# Mutating an antibody Fv against YybR

A tyrosine on a helix of YybR, a putative bacterial HTH-type transcriptional regulator, stands out in this binding site: in the starting antibody Fv, both CDR-H1 and CDR-H3 rest against it. The structures and binding changes described here come from a computational model, not from experimental observation.

Target sequence: MKPTNAIQAQPTIFCPVNTTLDIIGGKWKALIIYHLINGTQRFNSLQRSMAGITQRMLTLQLRELEADGLIHREVYPVIPPKVEYSLTAFGRTLLPVIYAMHAWGVAYREECERIQSTKTHE

Starting Fv: VH: QITLKESGPTLVKPTQTLTLTCTFSGFPLNNALMDVSWIRQPPGKALEWLALIFYNDGTRNNPSLKSRLTVTKDTSKNQVVLTMTNMDPVDTATYYCARGFRPFNYDYWGQGTLVTVSS VL: DIQMTQSPSSLSTSVGDRVTITCRASQGIYKFLAWYQQKPGKAPKLLIYEASNLQSGVASRFSGSGSGTDFTFTISSLQPEDVATYFCQQTLELPTTFGQGTKLEIK

Binder residues are marked HC for the heavy chain or LC for the light chain. Numbering runs sequentially along each chain and follows no antibody scheme.

That tyrosine is target Y99, contacted at the start by HC L33, R102 and P103. Nearby, HC A32 meets target Y34 and HC F54 meets target N38, while LC Y30, F32 and L92 together cover target A89, F90, R92 and T93. Each variant is compared with the reference, the best design so far, beginning with this Fv.

## HC R102F

HC R102F, in CDR-H3, is predicted to weaken binding. The arginine lies against target Y99 and hydrogen-bonds to it through its backbone, whereas the phenylalanine cannot be placed reliably. An aromatic ring might seem a natural partner for tyrosine, but arginine's long, flexible side chain may fit the space better. The reference keeps arginine.

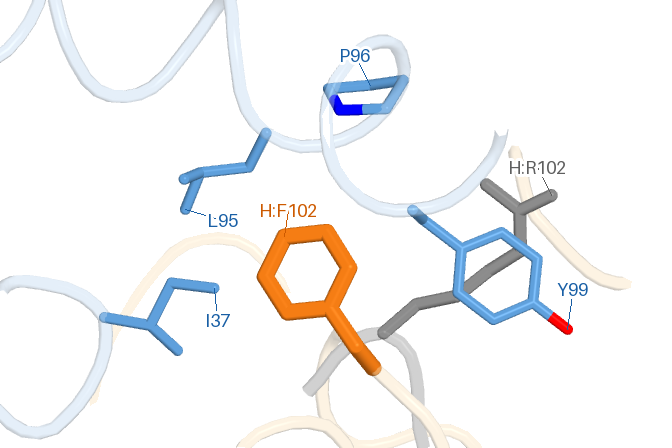
HC R102F is shown with the old side chain in gray, the new one in orange, and target I37, L95, P96 and Y99 in blue. Each close-up shows one of several predicted models, with close polar atoms joined by dashes; the text goes by what most predictions agree on, which may be fewer bonds.

## HC L33S

The CDR-H1 variant HC L33S ranks lower than the reference. Leucine presses against the rings of target Y99 and H102, and the model finds no dependable position for serine. A small, polar side chain probably gives up the nonpolar surface those rings lean on. Leucine stays.

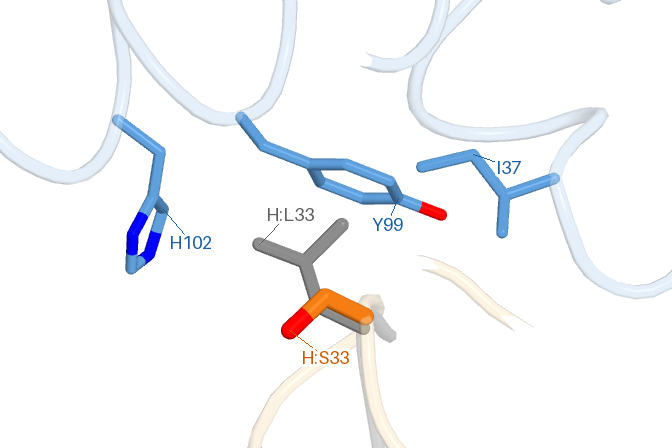
HC L33S appears with target I37, Y99 and H102.

## HC A32L

HC A32L, one position earlier in CDR-H1, is expected to help. Alanine reaches only target Y34. Leucine keeps that contact, extends to target I37 and N38, and forms a backbone hydrogen bond to Y34. Elsewhere, HC L33 gains contact with target Y34, while HC P103 loses target I37.

The larger side chain plausibly covers helix surface that alanine leaves open. Because the hydrogen bond uses the backbone, it suggests that the loop also settles differently. This variant becomes the reference.

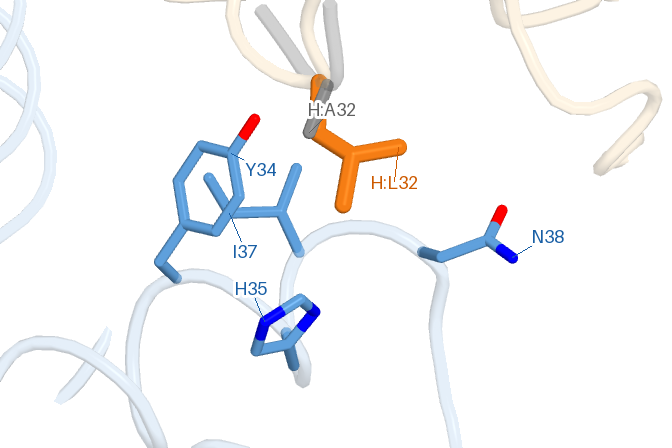
HC A32L is drawn beside target Y34, H35, I37 and N38.

## HC R102F on the A32L background

With HC A32L in place, HC R102F is expected to hurt considerably. Arginine still rests on target Y99 in this reference, and the placement of phenylalanine is again uncertain. Losing on both backgrounds suggests that a rigid, uncharged ring suits this position poorly. The mutation is dropped.

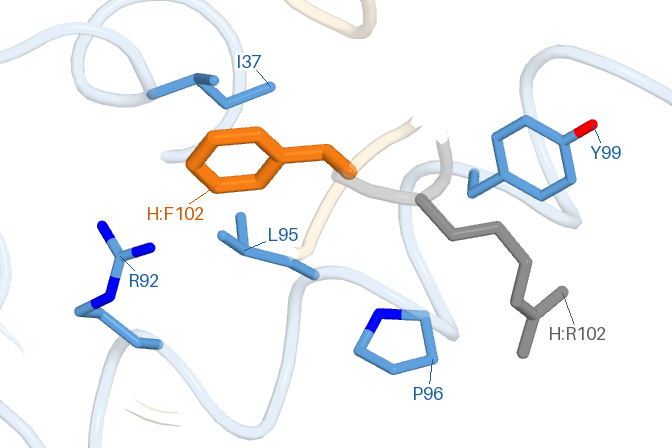
HC R102F is shown among target I37, R92, L95, P96 and Y99.

## HC L33K

The HC L33K variant is expected to be a much weaker binder. In the current reference, this leucine sits among target Y34, I37, I98, Y99 and H102, a largely aromatic and aliphatic pocket. Lysine has no well-defined position in the model. It has enough length, but burying its charge without an acidic partner is probably costly. The reference is unchanged.

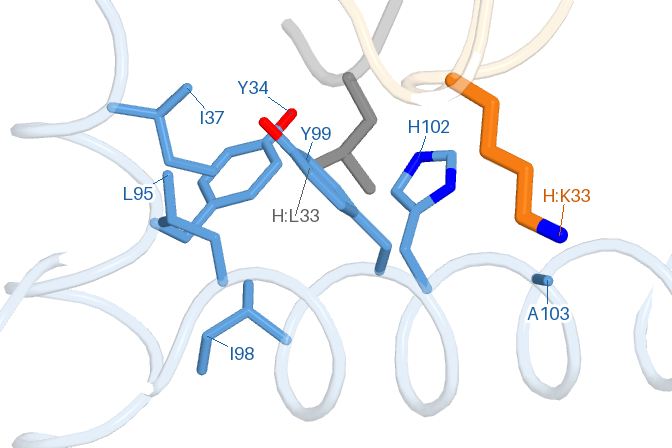
HC L33K appears with target Y34, I37, L95, I98, Y99, H102 and A103.

## LC L92E

LC L92E, in CDR-L3, ranks far lower. The leucine only grazes target A89 and R92 in the reference, and the glutamate cannot be located with confidence. Such light contacts do not explain so large a loss. An acid placed near a target arginine is no guarantee of a useful salt bridge, which also needs the right geometry. Leucine is retained.

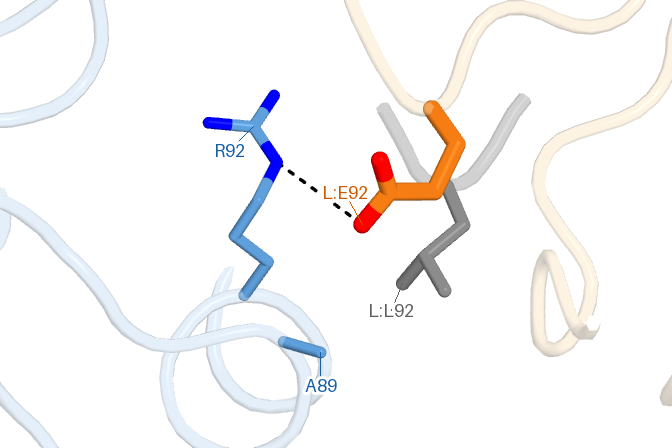
LC L92E is drawn with target A89 and R92.

## HC P103L

HC P103L is predicted to weaken binding sharply. This CDR-H3 proline now contacts target L95, while the model leaves the leucine's position unresolved. Proline restricts the backbone as well as offering nonpolar surface, so replacing it may disturb the loop's shape, or the larger side chain may simply not fit. The variant is set aside.

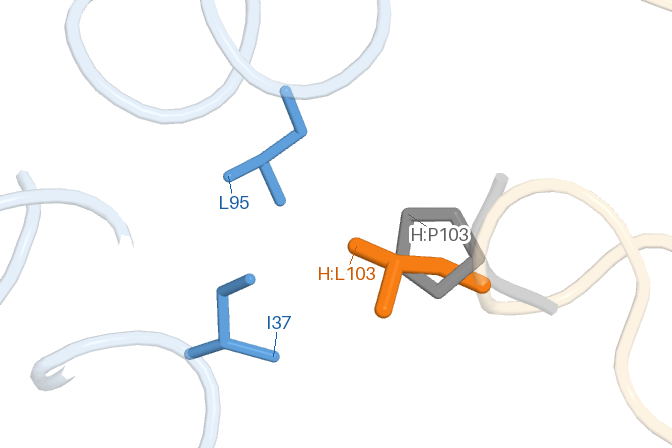
HC P103L is overlaid on the reference pose, with target I37 and L95.

## HC L33V

HC L33V is expected to hurt. Leucine spans the pocket from target Y34 and I37 across to I98, Y99 and H102, and no trustworthy placement emerges for valine. Although nonpolar, valine is shorter and branches next to the backbone, so the pocket seems to require reach as well as hydrophobicity. The reference stands.

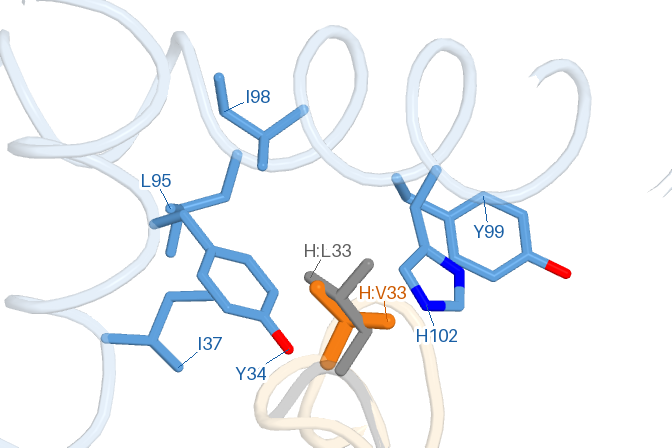
HC L33V is shown with target Y34, I37, L95, I98, Y99 and H102.

## LC L92V

With LC L92V, the Fv is expected to be a far weaker binder. Leucine's contact with target A89 and R92 is marginal, and valine's position is uncertain. Since both an acid and a smaller hydrocarbon fare badly, charge alone cannot be the explanation. Leucine may support the shape of CDR-L3, though the contacts do not establish this. It stays in the reference.

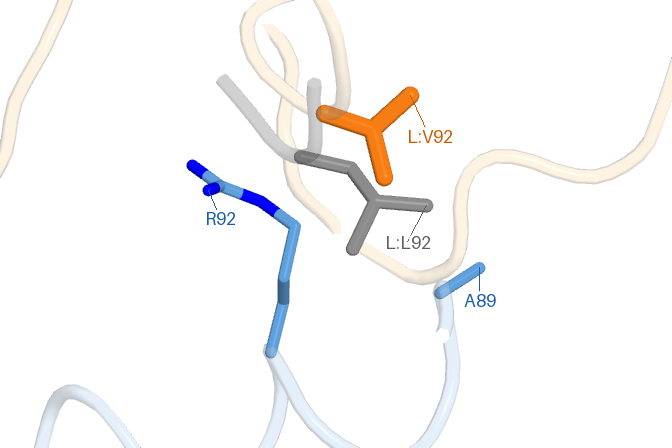
LC L92V appears beside target A89 and R92.

## HC L33F

HC L33F is predicted to strengthen binding substantially. Phenylalanine touches the same target residues as leucine: Y34, I37, I98, Y99 and H102. Across the interface, LC F32 also picks up target R92.

With the pocket partners unchanged, the likely gain is in fit, as a broad ring can fill more space among aromatic neighbors. That reading covers the whole series, with serine and valine too small, lysine charged, and phenylalanine both large and nonpolar. This variant is the new reference.

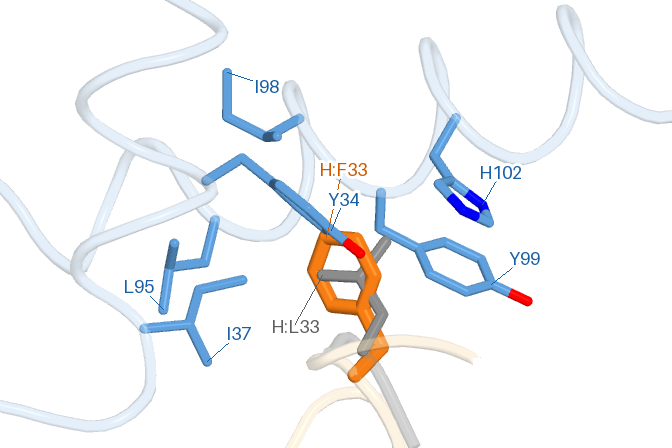
HC L33F is drawn among target Y34, I37, L95, I98, Y99 and H102.

## HC N56H + LC F32L

The combination HC N56H + LC F32L ranks much lower. In the reference, HC N56 in CDR-H2 just brushes target N38, while LC F32 in CDR-L1 lies across target R92, T93 and P96. Neither replacement is modelled with confidence. Removing the ring may cost packing, and histidine may fit poorly near target N38, but the two effects cannot be separated. Neither mutation is kept.

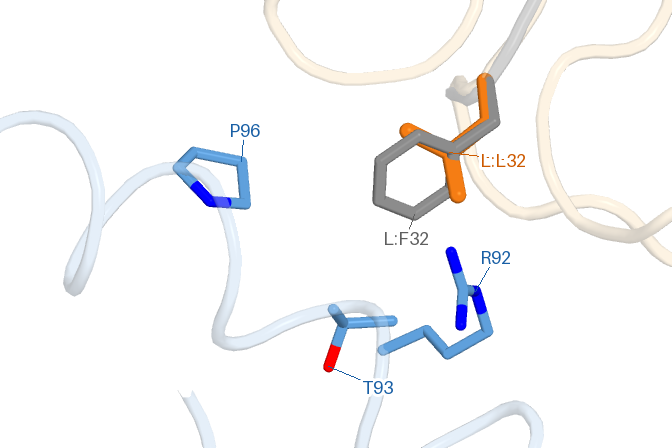
LC F32L is overlaid on the reference pose, with target R92, T93 and P96.

## HC M34E + HC D35N

Together, HC M34E + HC D35N are expected to help. Neither CDR-H1 position makes a persistent target contact, before or after. Elsewhere, HC F54 gains target I37, while HC P103 loses target L95 and LC F32 loses target R92.

These shifts do not clearly explain the improvement. The pair moves a negative charge one position along the chain, which may alter how the loop presents HC L32 and F33. Both mutations enter the reference, and neither can be credited alone.

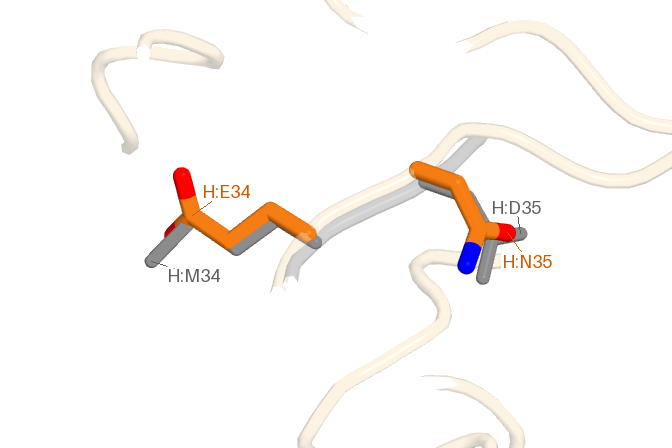
HC M34E + HC D35N are shown with no target residue close enough to be drawn.

## HC F101V

The CDR-H3 variant HC F101V ranks higher. Phenylalanine leans on target Y99, whereas valine makes no lasting contact with the target. Meanwhile, LC E50 in CDR-L2 comes into contact with target P96. Trimming the ring may relieve crowding around target Y99 and let the Fv seat more comfortably, so a contact is not necessarily worth keeping just because it exists. The mutation is carried into the reference.

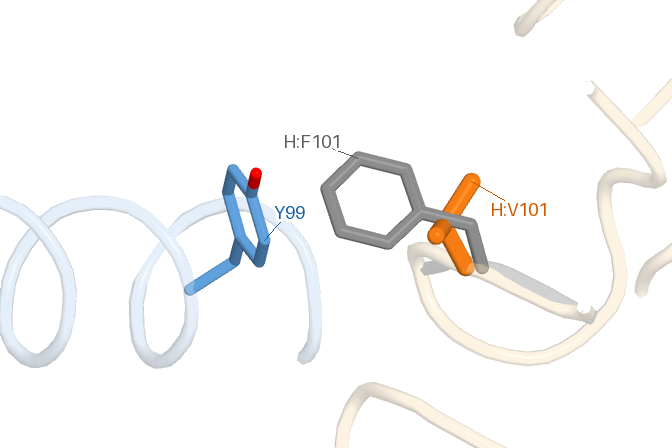
HC F101V appears with target Y99.

## HC L32I + HC E34I

HC L32I + HC E34I is predicted to weaken binding greatly. Isoleucine at HC 32 still touches target Y34, I37 and N38, but lacks leucine's contact with target H35 and its backbone hydrogen bond to Y34. HC 34 makes no steady contact in either form.

Elsewhere, HC F54 loses target I37, HC N56 loses a hydrogen bond to target N38, and LC E50 loses target P96. In exchange, HC R60 hydrogen-bonds to the backbone of target N38, and LC F32 regains target R92. Side chains that branch next to the backbone may reshape CDR-H1, although either mutation could be responsible. Both are discarded.

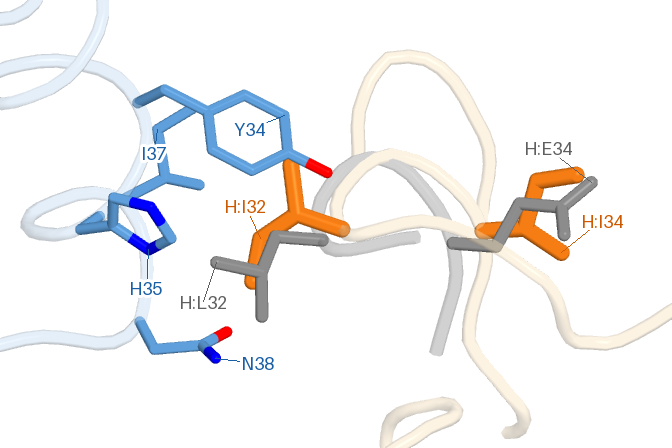
HC L32I + HC E34I are drawn with target Y34, H35, I37 and N38.

## The resulting design

The best design carries HC A32L + L33F + M34E + D35N + F101V, with the light chain unchanged. It is expected to be a much stronger binder than the starting Fv, and its interface is modelled with confidence.

Final Fv: VH: QITLKESGPTLVKPTQTLTLTCTFSGFPLNNLFENVSWIRQPPGKALEWLALIFYNDGTRNNPSLKSRLTVTKDTSKNQVVLTMTNMDPVDTATYYCARGVRPFNYDYWGQGTLVTVSS VL: DIQMTQSPSSLSTSVGDRVTITCRASQGIYKFLAWYQQKPGKAPKLLIYEASNLQSGVASRFSGSGSGTDFTFTISSLQPEDVATYFCQQTLELPTTFGQGTKLEIK

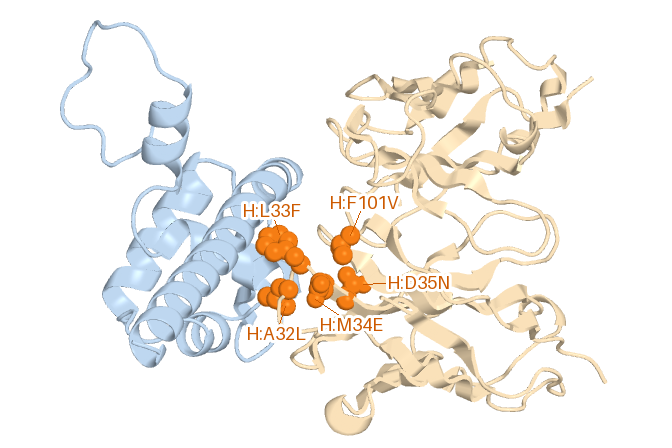
The whole final complex is shown with the target in pale blue, the binder in pale orange, and side chains that differ from the start as orange spheres.

## What YybR wants from a binder

The predictions favor a nonpolar anchor in CDR-H1. Phenylalanine at HC 33 occupies the pocket formed by target Y34, I37, I98, Y99 and H102, while leucine at HC 32 covers target Y34, H35, I37 and N38 and makes a backbone hydrogen bond to Y34. Around them, HC N31 meets target H102, HC F54 lies on target I37 and N38, and HC N56 hydrogen-bonds to target N38. HC E34 and N35 are favored as a pair, apparently indirectly.

In CDR-H3, the model prefers arginine at HC 102 against target Y99, proline at HC 103 against target I37, and the smaller valine over phenylalanine at HC 101. On the light chain, the rings of LC Y30 and F32 together cover target A89, F90, T93 and P96, with LC E50 also touching P96. Target R92 makes a hydrogen bond to the backbone of LC L92 and a salt bridge with LC E93.

The predictions argue against small or charged side chains at HC 33, phenylalanine at HC 102, leucine at HC 103, and glutamate or valine at LC 92. They also disfavor HC N56H + LC F32L and HC L32I + HC E34I, each judged only as a pair.